The target is a BolA family transcriptional regulator, or possibly one domain of it. The site is a helical face and the strand beside it, approached here by an 82-residue helical minibinder.

Target sequence: MTPETVQQIIEQGLPGSHVEVQGDGSKFEAHVVSTEFAGMNTLKRHQKVYALIGEHIASGAIHALTIKAYTPDESGAQ

Starting binder: SISRKEAIRITVEIMPILNAIEDDEIVKEIADDAYDLVKEEFSKRNKKLFVRLFEKDVKSRKLSKKRLRIYKRLIKRVKKLI

Backbone model:
Amino acid sequence: MTPETVQQIIEQGLPGSHVEVQGDGSKFEAHVVSTEFAGMNTLKRHQKVYALIGEHIASGAIHALTIKAYTPDESGAQ
Amino acid sequence: SISRKEAIRITVEIMPILNAIEDDEIVKEIADDAYDLVKEEFSKRNKKLFVRLFEKDVKSRKLSKKRLRIYKRLIKRVKKLI
């Protein structure tokens, strides 16, 4: 599993989002900016992203995923 | 309140999310959000179920001292609601 593939999976499931993924092929950190997170707490945001990638965590293709999920306002995009 | 089936689904769903995250500060935030959800939406019976399932999951894992402290705090807080 590559950071680019993780990014594509998240982007396809959150159209209009800005996604940046870093990782070593096993452990990943994803920064996800989307208007869809508005009104959601941290758990709900994680549930939403996890729904997109959970099968890859279950299979072991992703060992660990740190998600930093923001709205555009929260990311400083103004 | 939510049904027993839905409470089981939510509880079982939260465990892998928490355990996949390396950043303890994010885990603390999610644990606090999980507490609020359980407090507001789970019946007394479903709160007991949450504690039983979560304790079982925690016991099955090798956890850092800090992570264990976060999870034990969540369990303790939910127990106080019962």

All structures and changes in binding described here are computed, not measured. Mutations are made in the binder's running best, initially the starting design, and residues belong to the binder unless marked as the target's.

## Trial 1

Glu13 hydrogen-bonds to target Gln47, Ile26 rests against target Lys68, and Asp33 hydrogen-bonds to the backbone of target Thr42 and Leu43. What does E13H+I26Y+D33E do to binding?

Result: It greatly weakens predicted binding. No reliable pose emerges, and no single mutation can be blamed.

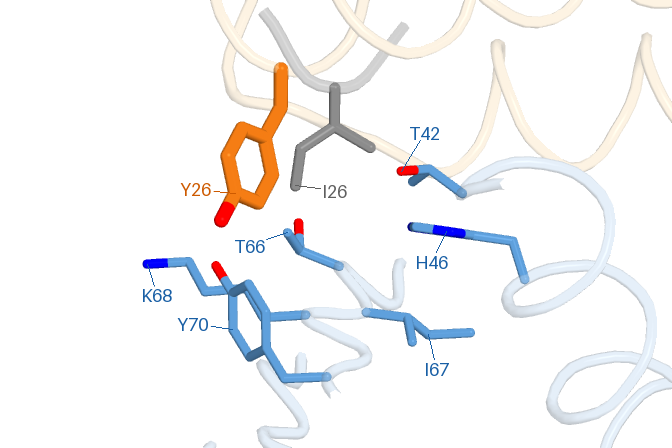
I26Y near target Thr42, His46 and Lys68, with the old side chain gray, the new one orange and target residues blue. In every panel, a dashed line is a polar contact in that particular model; a bond that most other predictions lack is treated as absent in the text.

## Trial 2

Leu37, in helix 2, grazes target Leu43. Should L37V be considered a downgrade from the running best?

Result: Yes, a predicted downgrade. Valine grazes the same residue, so the contacts do not explain the loss.

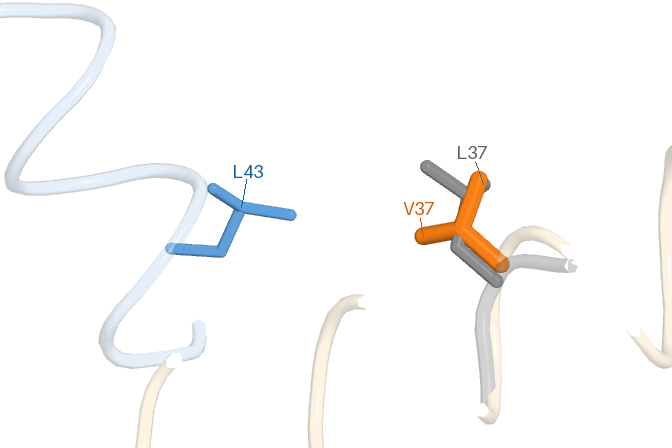
L37V beside target Leu43.

## Trial 3

Glu29, in helix 2, lies against target Thr42 and hydrogen-bonds to it. Is E29W a gain or a loss for binding?

Result: A large predicted loss, with no dependable pose. Tryptophan probably cannot replace the carboxylate's hydrogen bond and may be too bulky here.

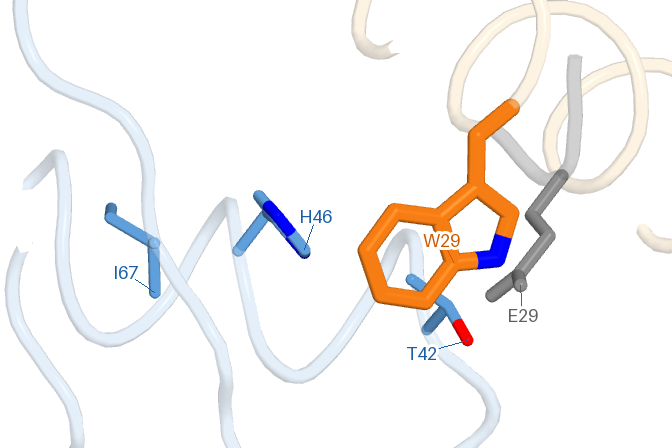
E29W near target Thr42, His46 and Ile67.

## Trial 4

Glu13 reaches from helix 1 to hydrogen-bond with target Gln47. What does E13W do to binding?

Result: It weakens modelled binding. Tryptophan leans on target Gln47 without the hydrogen bond, suggesting that packing alone is a poor substitute.

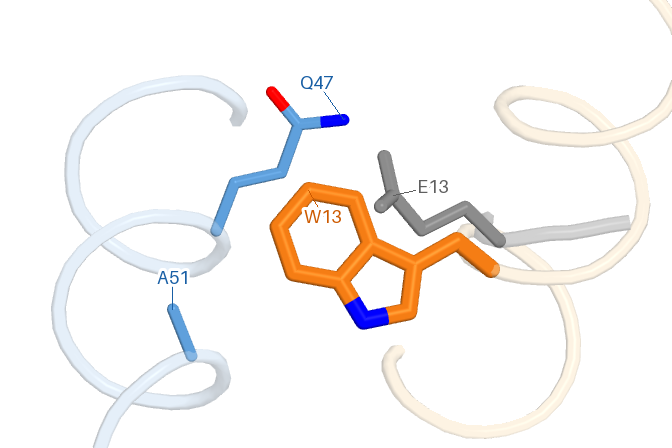
E13W near target Gln47 and Ala51.

## Trial 5

Ile14 touches target Leu43, loop residue Glu22 forms a salt bridge with target Lys27, and Ile30 meets target Thr42, Leu43 and His46. Is I14V+E22Y+I30R a downgrade?

Result: Yes, a severe predicted downgrade, without a trustworthy pose. Losing the salt bridge and putting charge into a nonpolar contact could both contribute.

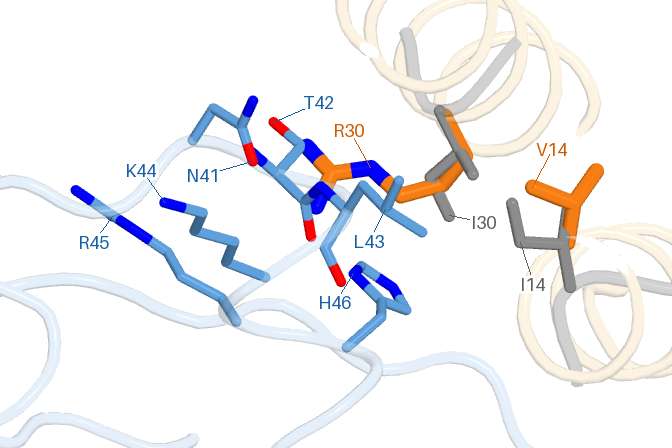
I30R and I14V overlaid on the earlier pose, near target Thr42, Leu43 and His46.

## Trial 6

Ile26, in helix 2, sits against target Lys68. Would you call I26N a gain or a loss?

Result: A large computed loss. Asparagine hydrogen-bonds to the backbone of target Ile67, but this apparently cannot repay the lost packing.

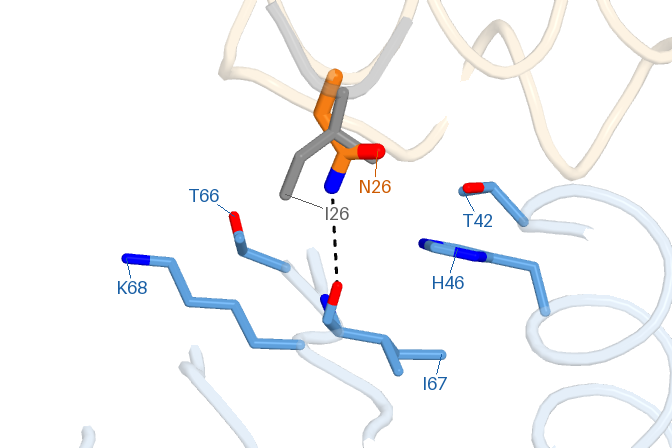
I26N near target Ile67 and Lys68.

## Trial 7

Ala34, in helix 2, only brushes target Leu43. What does A34K do to binding?

Result: It sharply weakens predicted binding and leaves the pose uncertain. A long, charged side chain probably fits badly beside the target's leucine.

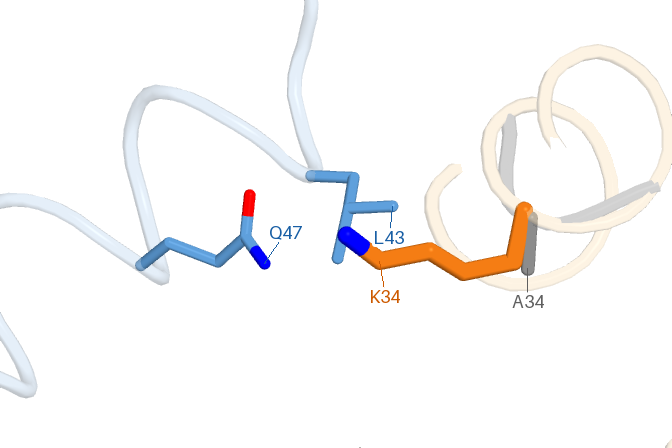
A34K overlaid on the earlier pose, near target Leu43 and Gln47.

## Trial 8

Asp33, in helix 2, touches target Asn41 and Leu43 and hydrogen-bonds to the backbone of target Thr42 and Leu43. Should D33Q count as a downgrade?

Result: Yes, a modelled downgrade. Glutamine keeps the backbone bonds, while its packing shifts from target Leu43 to Thr42. These residues begin a target helix, whose exposed backbone NH groups may prefer a short, negatively charged partner.

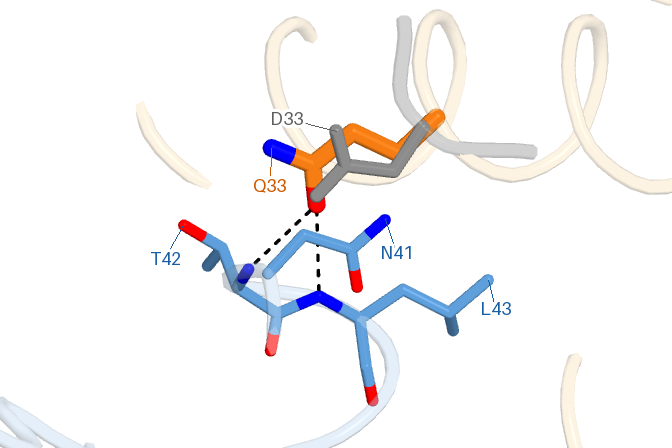
D33Q beside target Asn41, Thr42 and Leu43.

## Trial 9

Lys47, in helix 3, has no lasting contact with the target. Is K47Q a gain or a loss?

Result: Seemingly neither; a predicted wash. Glutamine also stays out of the interface, and the mutation is not kept.

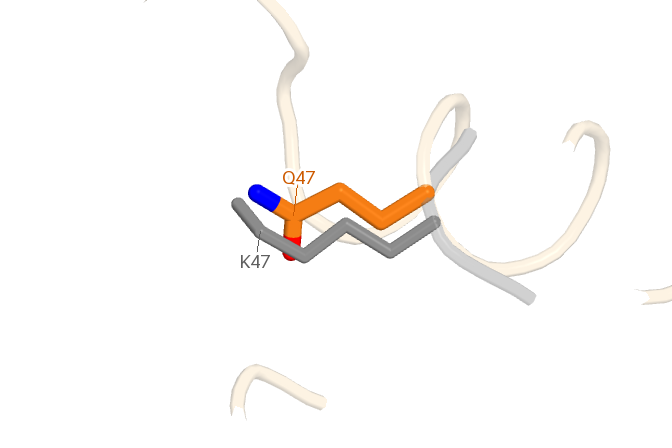
K47Q, with no target residue near enough to draw.

## Trial 10

Ala20, in helix 1, shares a backbone hydrogen bond with target Leu65, while Ile10 and Asp57 make no persistent target contact. What does I10L+A20I+D57M do to binding?

Result: It strengthens predicted binding, and all three mutations enter the running best. Ile20 keeps the backbone bond and adds packing against target Ile57, His63 and Ala64. Leu10 skims target Gln47, and Met57 remains unengaged. The added nonpolar surface at position 20 is a plausible cause, though its effect is not isolated.

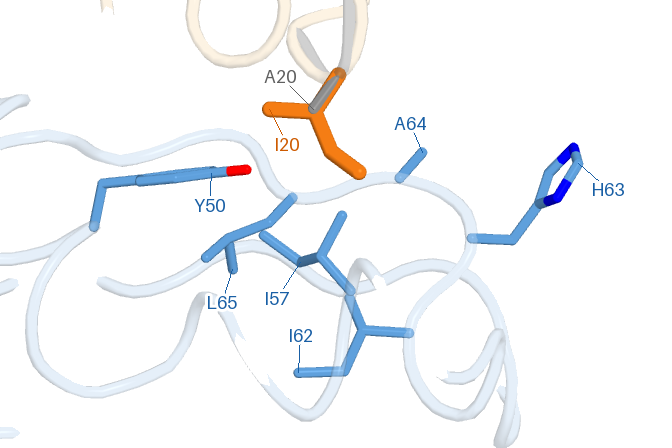
A20I near target Ile57, His63, Ala64 and Leu65.

## Trial 11

Ile21, in the loop after helix 1, rests on target His46. Is I21N a downgrade from the running best?

Result: No, a predicted upgrade, and it is carried forward. Asparagine hydrogen-bonds to target His46 and touches target Thr66. Glu22 gains a backbone hydrogen bond with target Thr66, and Glu13 now packs against target Gln47. A polar residue may help the loop settle along the target's strand.

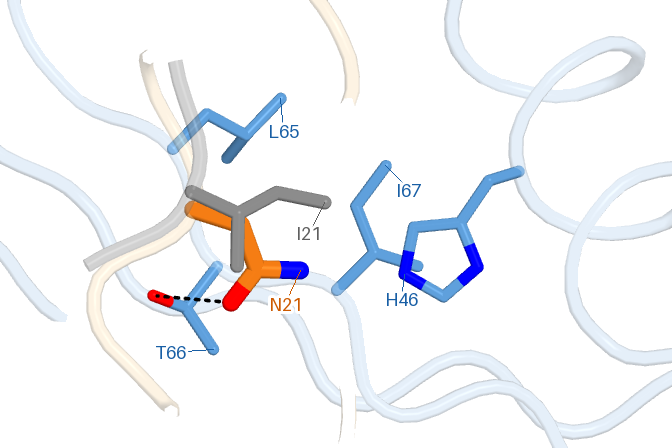
I21N near target His46 and Thr66.

## Trial 12

Leu10 skims target Gln47, Glu13 hydrogen-bonds to it, and Ile26 contacts target Lys68. Is L10E+E13P+I26V a gain or a loss, in your view?

Result: A large predicted loss. Glu10 has no stable contact, Pro13 only grazes target Leu43 and Gln47, and Val26 only grazes target Thr42 and His46. Beyond the lost contacts, proline may distort helix 1.

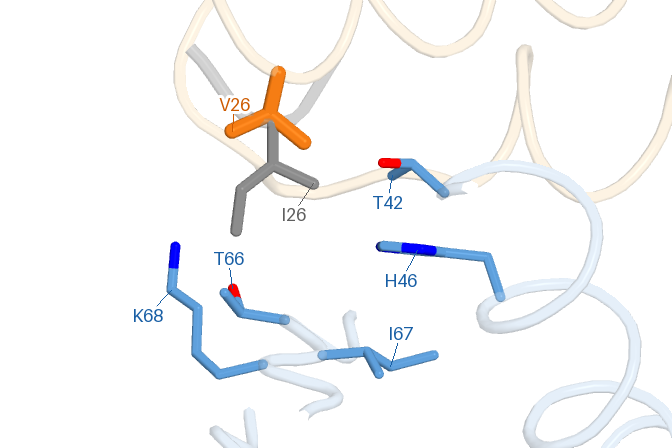
I26V near target Thr42, His46 and Lys68.

## Trial 13

Ile30, in helix 2, nestles against target Thr42, Leu43 and His46. What does I30E do to binding?

Result: It greatly weakens computed binding. Glutamate hydrogen-bonds to target His46 but leaves the other two residues. Glu13 also loses its hold on target Gln47, and Ile17 its packing on target His46. Charge in this nonpolar position seems to unsettle neighboring contacts.

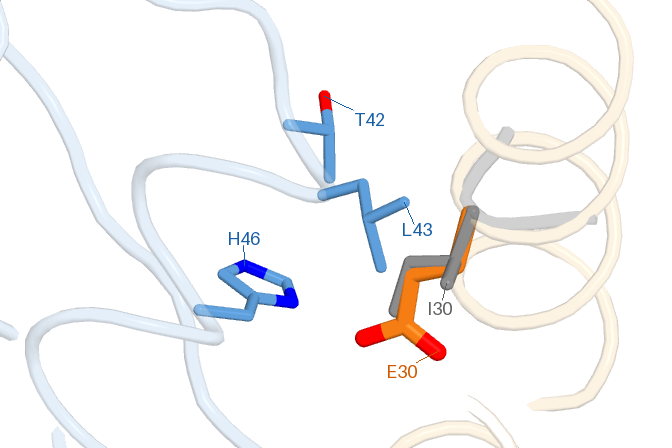
I30E beside target Thr42, Leu43 and His46.

## Trial 14

Glu22 pairs with target Lys27, while Ile30 and Asp33 both engage target Thr42 and Leu43. Should E22D+I30W+D33Y be considered a downgrade?

Result: Yes, a steep predicted downgrade, with no credible pose. Two large aromatic rings may crowd the start of the target's helix.

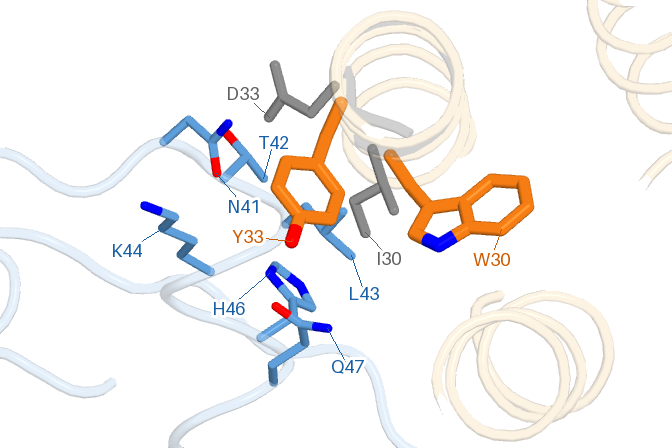
D33Y and I30W overlaid on the earlier pose, near target Thr42, Leu43 and His46.

## Trial 15

Asn21 hydrogen-bonds to target His46 and lies against target Thr66. Would you expect N21S to be a gain or a loss?

Result: A predicted gain, and it joins the running best. Serine gives up the hydrogen bond and only brushes target Leu65 and Thr66, so the contacts do not explain the improvement. Small size may simply suit this loop.

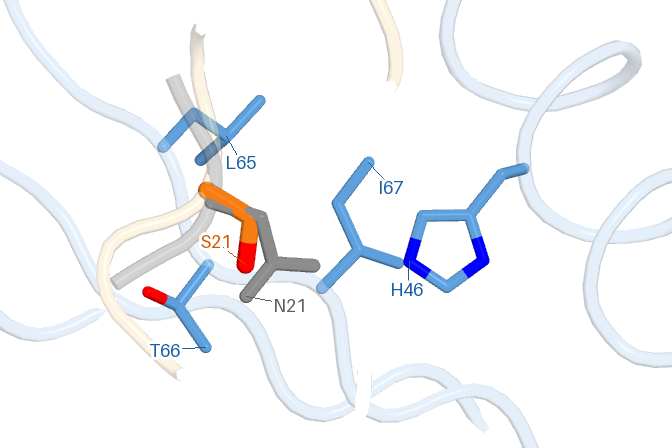
N21S near target His46, Leu65 and Thr66.

## Trial 16

Asp33 still hydrogen-bonds to the backbone of target Thr42 and Leu43. What does D33L do to binding?

Result: It weakens predicted binding. Leucine packs against target Asn41, Thr42 and Leu43, while Ile26 gains contact with target His46 and Ile30 with target Thr42. The extra packing apparently cannot replace the hydrogen bonds.

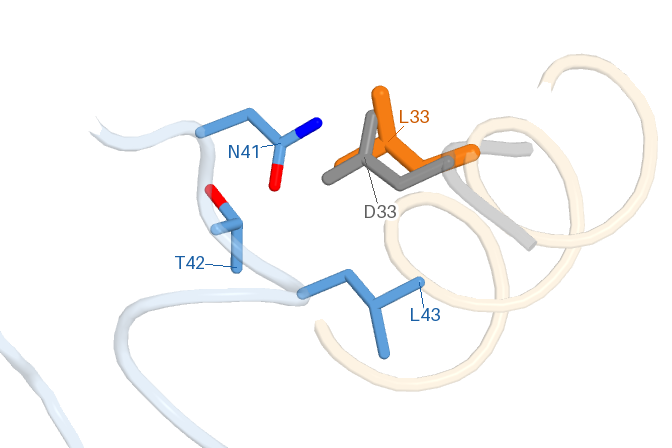
D33L beside target Asn41, Thr42 and Leu43.

## Trial 17

Besides bonding to the target's backbone, Asp33 touches target Asn41 and Leu43. Is D33V a downgrade?

Result: Yes, a computed downgrade. Valine keeps that packing but loses the hydrogen bonds, and Glu13 loses its bond to target Gln47. New contacts from Ile20 to target Tyr50 and Ile26 to target His46 seem insufficient compensation.

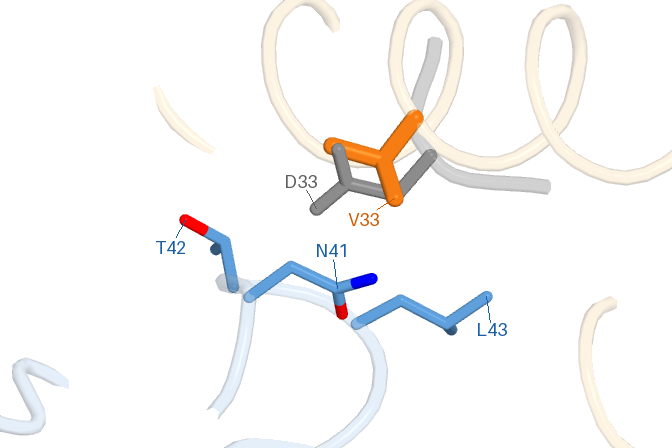
D33V beside target Asn41, Thr42 and Leu43.

## Trial 18

Ile20 lies against target Ile57, Ala64 and Leu65, sharing a backbone hydrogen bond with the last. Is I20Y a gain or a loss?

Result: Seemingly neither; a modelled wash, so Ile20 stays. Tyrosine keeps the backbone bond and trades packing on target Leu65 for His63, while Pro16 loses contact with target Tyr50. This patch appears to accept either bulky side chain.

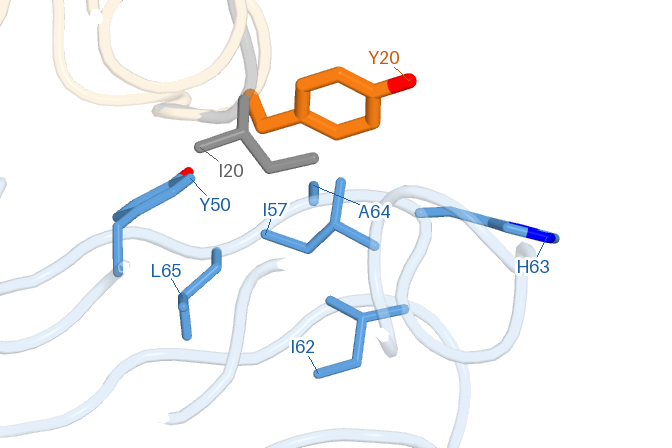
I20Y near target Tyr50, Ile57, His63 and Ala64.

## Trial 19

Pro16 rests on target Tyr50, Glu22 engages target Lys27, Ala64 and Thr66, and Ala34 brushes target Leu43. What does P16A+E22D+A34V do to binding?

Result: Nothing notable; predicted binding holds steady, and the mutations are not kept. Ala16 still meets target Tyr50, while Asp22 retains only the backbone bond with target Thr66. Val34 and Leu37 now pack against target Leu43 as Ile14 lets go, so gains and losses may cancel.

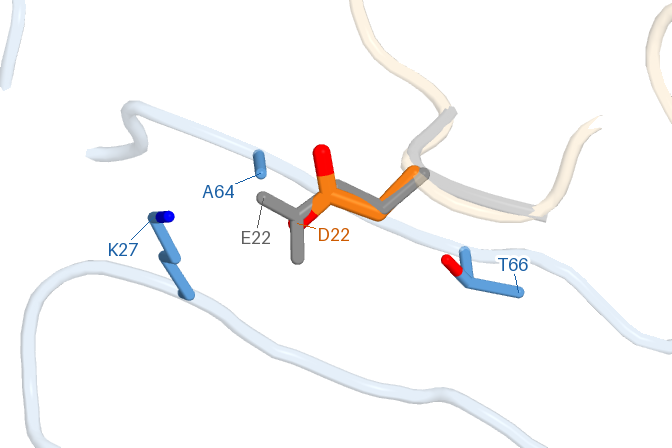
E22D near target Lys27, Ala64 and Thr66.

## The overall best

The best design comes from trial 15 and carries I10L+A20I+I21S+D57M. It is predicted to bind far better than the start, with a confidently modelled interface.

Final binder: SISRKEAIRLTVEIMPILNISEDDEIVKEIADDAYDLVKEEFSKRNKKLFVRLFEKMVKSRKLSKKRLRIYKRLIKRVKKLI

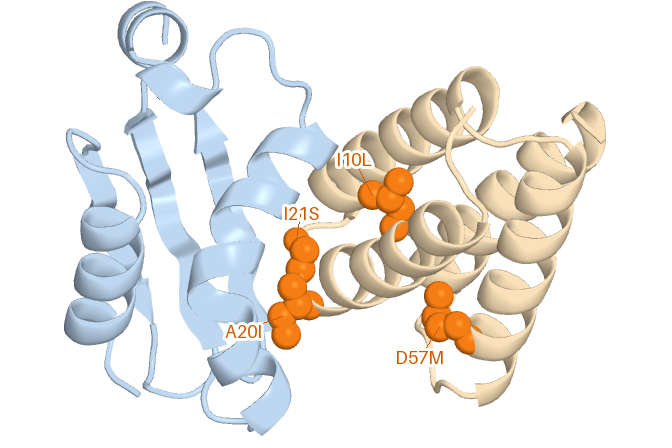
The final complex, with the target pale blue, the binder pale orange and side chains that differ from the start as orange spheres.

## What this target wants

The predictions favor a nonpolar center: Ile14, Ile17 and Ile30 together cover target Leu43, His46, Gln47 and Tyr50, flanked by Pro16 on target Tyr50 and Ile26 on target Lys68. Around it they favor acidic hydrogen-bond partners, namely Glu13 for target Gln47, Glu29 for target Thr42, and Asp33 for the backbone at the start of the target's helix, where glutamine, leucine and valine all fall short.

Along the target's strand, the favored designs have a bulky residue at position 20, isoleucine or tyrosine, bonded through its backbone to target Leu65, and do best with a small, polar serine at 21. Glu22 adds a backbone bond with target Thr66 and a salt bridge with target Lys27, though the bridge may be dispensable when other contacts compensate.

The predictions argue against charge at 30 or 34, tryptophan at 13 or 29, asparagine at 26 and valine at 37. They also discourage trading nonpolar packing at 26 or 30 for a new hydrogen bond.